# A minibinder for corvol ether synthase

The target is (+)-corvol ether B synthase/(+)-corvol ether A synthase from Kitasatospora setae.

Target sequence: MIPRFDFPWPSACHPHARQAEQGALAFAERHGLVPTAAYRSRLERTRYGWLAARCYPDADDVLLQLCADYFIWFFIVDDLFVDRVDTLSERTIPNLTAMIDVLDHHRPGAEPVFGEHAWLDVCTRLRAYLSDEHFQRFAHGMRMWAATAGLQIANHLGADTVDVAPYETIRRHTSGTNPCLALADAAKHGPVTPAEYHSPPVQRLVLHANNVVCWSNDVQSLKMELNQPGQYWNMAAIYAHRGLSLQQAVDLVALRVRGEIASFQSLALTLEPHASRPLRGFVDGLRHWMRGYQDWVENDTLRYADAFIAEDADDTAVRT

Starting binder: PEKLTPEEVEEIMEELEEEAKDNGNITEDDIEFFRELLEYFKDTDPDPEEVIDFFIRLIEKYRS

All structures and outcomes here are model predictions, and none comes from an experiment.

## Round 1: Phe54 to Leu, Tyr62 to Phe

The binder's Phe54, in helix 3, packs against the target's Asp251, Leu252 and Leu255 (residues numbered above 64 are always the target's). Tyr62 has no steady contact. The modelled interface deteriorates sharply, and the starting design remains the baseline. No reliable pose emerges; losing the broad ring at 54 may contribute.

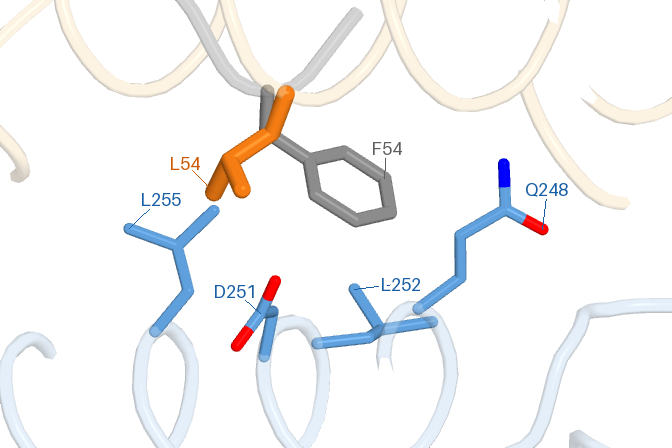
Phe54 to Leu, overlaid on the baseline pose near Leu252 and Leu255, with the old side chain gray, the new orange and target residues blue. Only one of the repeated predictions is pictured each time, with dashes for its possible hydrogen bonds; a bond that most other predictions lack is treated as absent in the text.

## Round 2: Asp30 to Asn, Pro46 to Ala

Asp30, in helix 2, forms a salt bridge with Arg242, while the loop residue Pro46 grazes Gly259. The modelled interface improves, and both substitutions enter the baseline. Neutral Asn30 hydrogen-bonds to Arg242's backbone, and Ala46 still grazes Gly259. Asp29 loses its bonds to Arg242, while Asp45 settles against Ala262 and Ser263. Either the new hydrogen bond or a more flexible loop could be responsible.

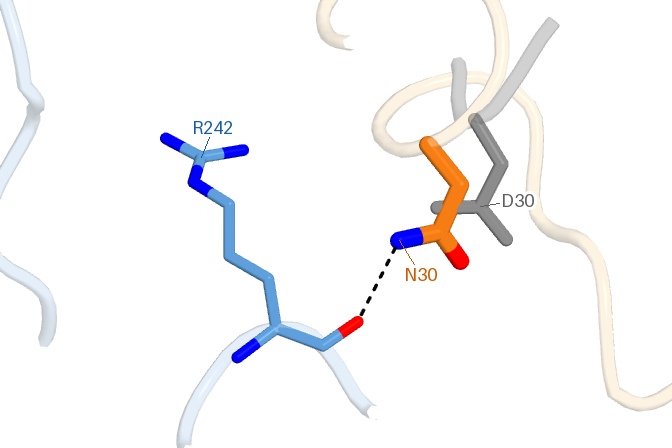
Asp30 to Asn, beside Arg242.

## Round 3: Phe41 to Met, Lys61 to Arg

Phe41, in helix 2, covers Leu252, Leu255 and Arg256; Lys61 brushes Ser245 and Gln248. Here the modelled interface deteriorates markedly. Arg61 hydrogen-bonds to both its neighbours, but Met41 loses Leu252. Those polar bonds may be poor compensation for a ring's hydrophobic packing.

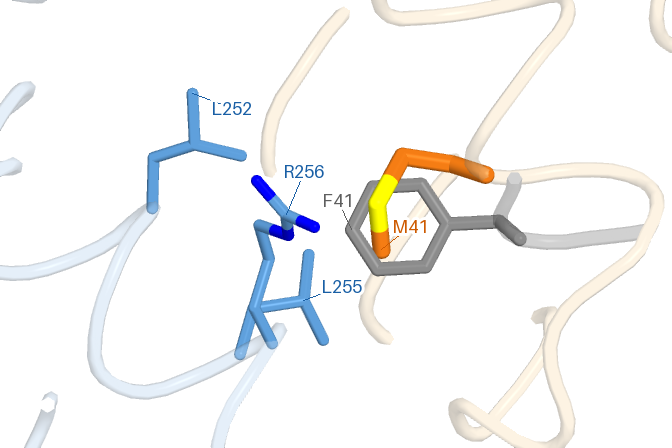
Phe41 to Met, with Leu252, Leu255 and Arg256.

## Round 4: Leu37 to Ile, Lys61 to His

Leu37, in helix 2, rests on Leu252, and Lys61 lightly touches Ser245 and Gln248. With this pair the modelled interface improves, giving a new baseline. Ile37 keeps Leu252, and His61 only grazes Gln248. Elsewhere, Phe33 reaches Leu244, Glu36 pairs with Arg242, and Tyr40 moves its hydrogen bond from Glu260 to Arg256. Helix 2 may sit more snugly, though neither substitution can be credited alone.

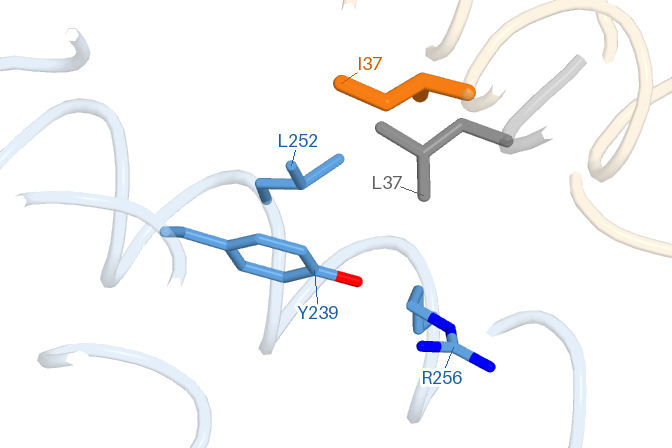
Leu37 to Ile, among Tyr239, Leu252 and Arg256.

## Round 5: Phe54 to Leu, Leu58 to Ile

Phe54 now spans Gln248, Asp251, Leu252 and Leu255, and Leu58, a turn further along, meets Leu244. A steep deterioration of the modelled interface follows. Ile58 retains Leu244, but Leu54 misses Gln248 and the Glu36 salt bridge disappears. Leucine may be too small for this stretch of target helix.

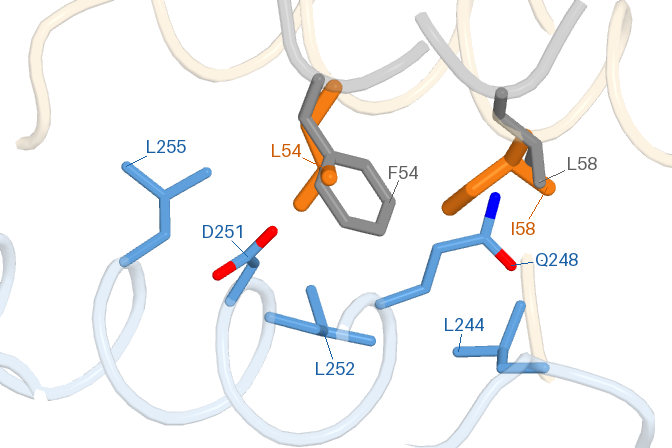
Phe54 to Leu and Leu58 to Ile, facing Leu244, Gln248, Leu252 and Leu255.

## Round 6: Phe33 to Leu, Phe54 to Leu

Phe33, in helix 2, lies against Tyr239, Arg242 and Leu244, while Phe54 covers the patch from Gln248 to Leu255. The modelled interface deteriorates severely. Leu33 loses Leu244, and Leu54 holds only Leu252 and Leu255. Shrinking both rings probably leaves the hydrophobic surface underfilled.

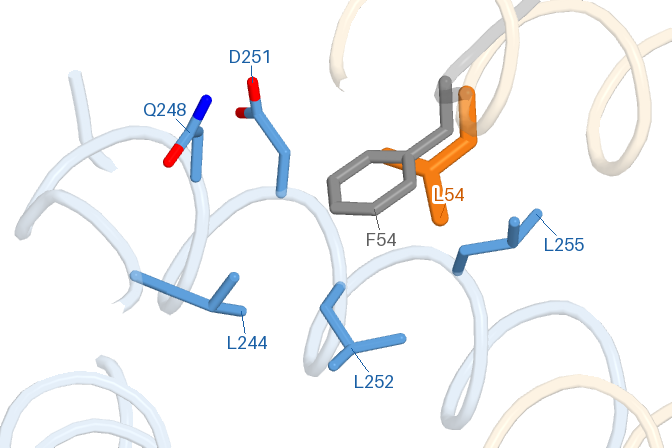
Phe54 to Leu, near Gln248, Asp251, Leu252 and Leu255.

## Round 7: Ile12 to Phe, Tyr62 to Phe

Ile12, in helix 1, has no steady target contact, and Tyr62 just reaches Gly243. The result is a large deterioration of the modelled interface. The new residues' contacts are unchanged and do not explain it. Glu36's salt bridge and Phe33's contact with Leu244 vanish, perhaps because the binder's own packing shifts.

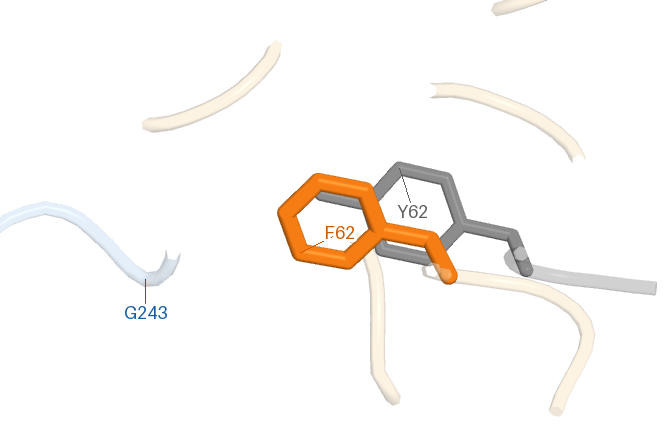
Tyr62 to Phe beside Gly243, with the old binder overlaid on the new pose.

## Round 8: Tyr40 to Ala, Phe54 to Leu

Tyr40, in helix 2, both packs against and hydrogen-bonds to Arg256; Phe54 lies across Gln248, Asp251, Leu252 and Leu255. The modelled interface deteriorates greatly. Ala40 scarcely reaches Arg256, and Leu54 keeps only the leucines. Alanine offers neither a ring nor a hydroxyl, which likely compounds the loss at 54.

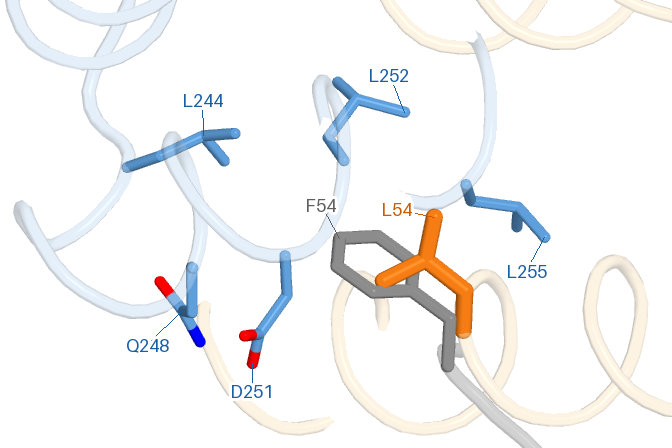
Phe54 to Leu, opposite Gln248, Asp251, Leu252 and Leu255.

## Round 9: Gly24 to Pro, Phe54 to Leu

Gly24 sits in a loop without steady target contact, whereas Phe54 packs along Gln248 to Leu255. This pairing makes the modelled interface deteriorate sharply. Pro24 gains no contact, and Leu54 again loses Gln248. The missing ring is a recurring suspect, though proline could also strain the loop.

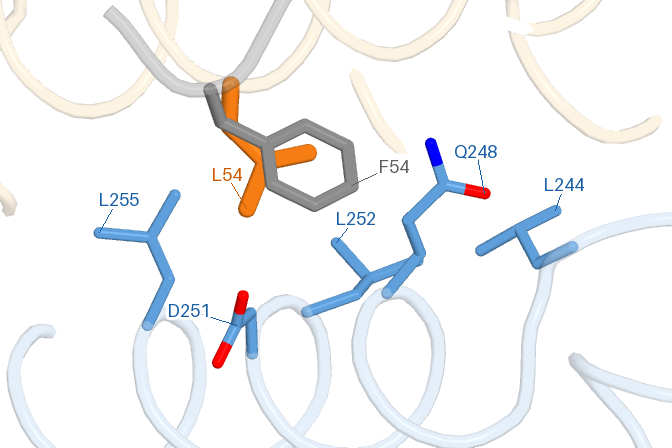
Phe54 to Leu, with Gln248, Leu252 and Leu255 nearby.

## Round 10: Phe33 to Leu, Leu58 to Ile

Phe33 and Leu58 both touch Leu244, and Phe33 also meets Tyr239 and Arg242. The modelled interface deteriorates. Both positions release Leu244, with Ile58 turning to Gln248. The decline is milder than in rounds 5 and 6, where each substitution accompanied Leu54, suggesting that position 54 is especially sensitive.

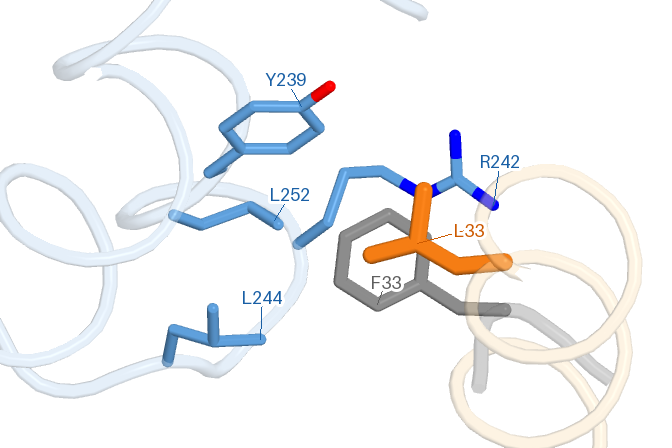
Phe33 to Leu, near Tyr239, Arg242 and Leu244.

## Round 11: Leu16 to Ala, Phe33 to Leu

Leu16, in helix 1, makes no lasting target contact; Phe33 touches Tyr239, Arg242 and Leu244. Against the baseline, the modelled interface deteriorates. Leu33 again falls short of Leu244, and neighbouring Phe34 loses it too. That lost packing is a plausible cause, although Ala16 may also loosen the binder's fold.

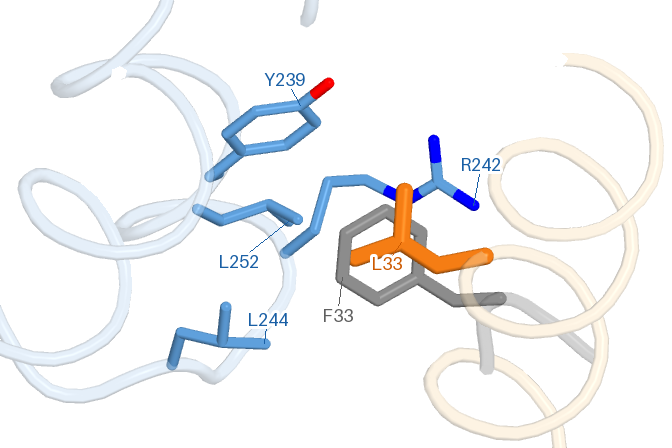
Phe33 to Leu, facing Tyr239, Arg242, Leu244 and Leu252.

## Round 12: Asp29 to Glu, Val51 to Arg

Asp29, in helix 2, only skims Arg242, while Val51, in helix 3, packs against Leu255. The modelled interface deteriorates drastically, and the binder cannot be placed with confidence. A long, charged arginine probably fits poorly where valine met a hydrophobic partner, but Glu29's share is unknown.

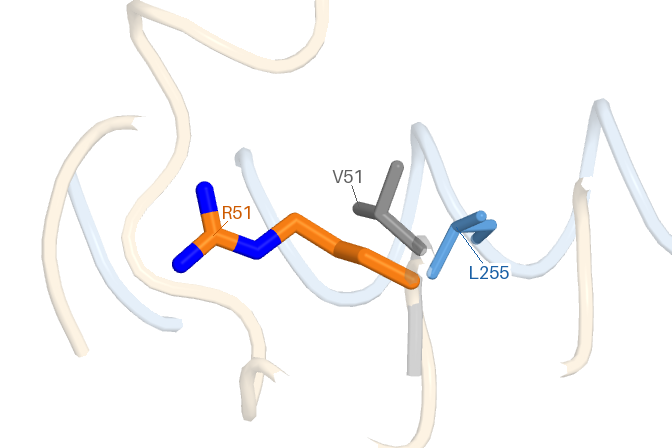
Val51 to Arg beside Leu255, overlaid on the baseline pose.

## Round 13: Phe33 to Gln, Glu50 to Tyr

Phe33 packs around Tyr239, Arg242 and Leu244, and Glu50, in helix 3, forms a salt bridge with Arg258. There is a major deterioration in the modelled interface. The binder adopts a different pose, with Tyr50 on Arg242 and Gln33 grazing Leu255, Arg258 and Gly259. Removing anchors at opposite ends of the site may leave little to fix its orientation.

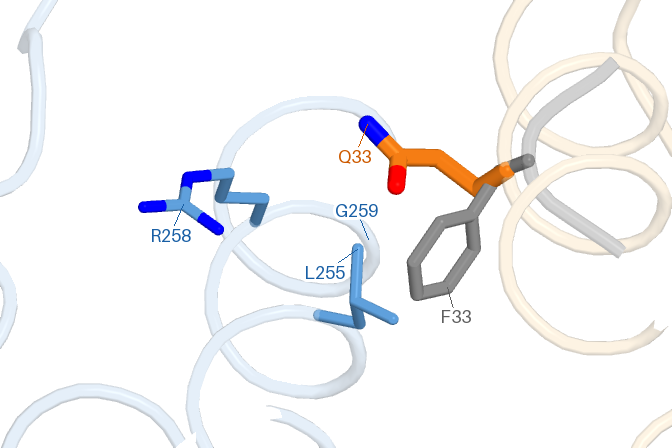
Phe33 to Gln near Leu255, Arg258 and Gly259, with the old binder overlaid on the new pose.

## Round 14: Phe33 to Leu, Tyr40 to Ala

These helix 2 rings serve different patches: Phe33 meets Tyr239, Arg242 and Leu244, and Tyr40 holds Arg256. The modelled interface deteriorates heavily. Leu33 loses Leu244, and Ala40 hardly touches Arg256. Since Leu33 accompanies smaller declines in rounds 10 and 11, Tyr40 probably matters in its own right.

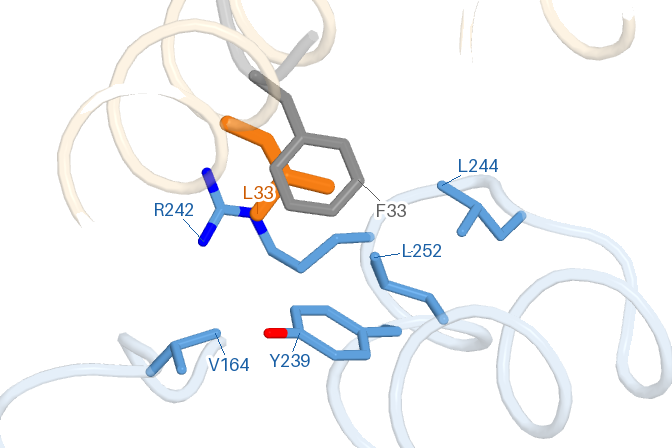
Phe33 to Leu, among Tyr239, Arg242 and Leu244.

## Round 15: Phe33 to Met, Phe54 to Leu

Phe33 contacts Tyr239, Arg242 and Leu244, and Phe54 spans Gln248 to Leu255. The modelled interface deteriorates, though less than in round 6. Met33 misses Leu244, and Leu54 misses Gln248 but keeps Asp251. The two variants differ only at 33, so flexible methionine seems better tolerated there than leucine, at least alongside Leu54.

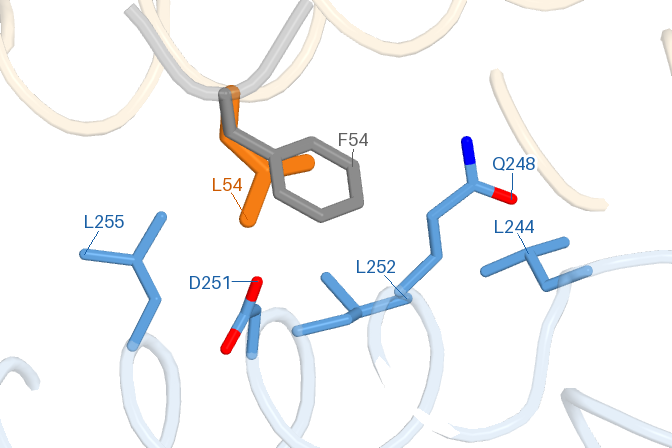
Phe54 to Leu, against Asp251, Leu252 and Leu255.

## Round 16: Glu36 to Asp, Phe41 to Asp

Glu36 forms a salt bridge with Arg242, and Phe41 covers Leu252, Leu255 and Arg256. The modelled interface deteriorates profoundly, leaving no dependable pose. Burying Asp41's charge against leucines is likely costly, and the shorter Asp36 may struggle to reach Arg242.

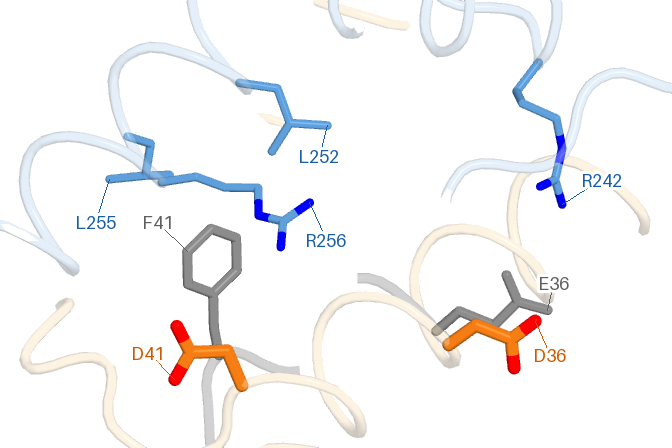
Phe41 to Asp and Glu36 to Asp, overlaid on the baseline pose near Arg242, Leu252, Leu255 and Arg256.

## Round 17: Ala46 to Met, Glu50 to Lys

Ala46 lightly touches Leu255 and Gly259, while Glu50 pairs with Arg258. The modelled interface deteriorates by a wide margin. Met46 packs more fully against its neighbours, but Lys50 loses the salt bridge and merely grazes Leu255. Repulsion between lysine and Arg258 may outweigh the added packing.

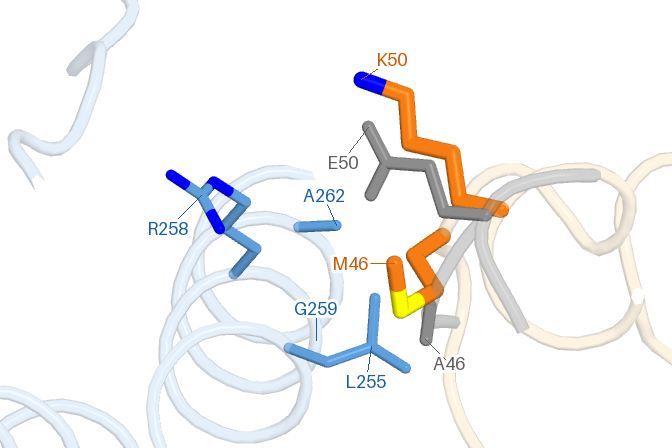
Ala46 to Met and Glu50 to Lys, near Leu255, Arg258 and Gly259.

## The final design

The best design is the round 4 baseline, carrying Asp30 to Asn, Leu37 to Ile, Pro46 to Ala and Lys61 to His. Its modelled interface is confident and greatly improved over the start.

Final binder: PEKLTPEEVEEIMEELEEEAKDNGNITEDNIEFFREILEYFKDTDADPEEVIDFFIRLIEHYRS

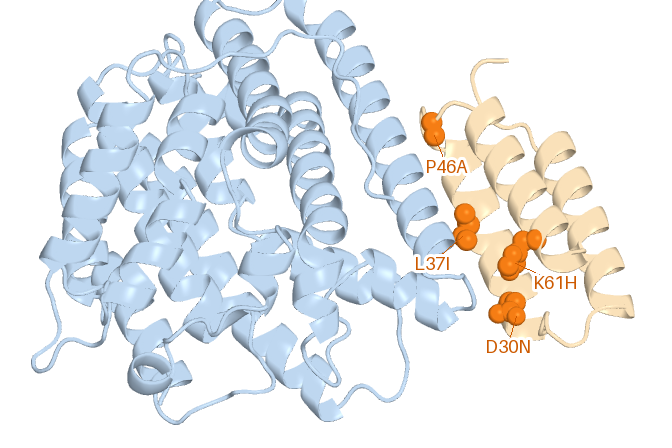
The final complex, with the target pale blue, the binder pale orange and side chains that differ from the start as orange spheres.

## What this target wants

The predictions favor broad hydrophobic coverage of the target's Leu244, Leu252 and Leu255. The binder supplies it through phenylalanines at 33, 41 and 54, supported by Phe34, Ile37, Val51 and Leu58. Around that core, they favor Tyr40 against Arg256, glutamates at 36 and 50 facing Arg242 and Arg258, Asn30 at the Arg242 backbone, and Asp45 beside Ser263.

They disfavor replacing those rings with smaller or non-aromatic side chains, putting charges at 41 or 51, and giving up the acid at 50. Positions with little target contact are not necessarily free to change, as round 7 shows. Because substitutions always come in pairs, each single-position preference remains an inference.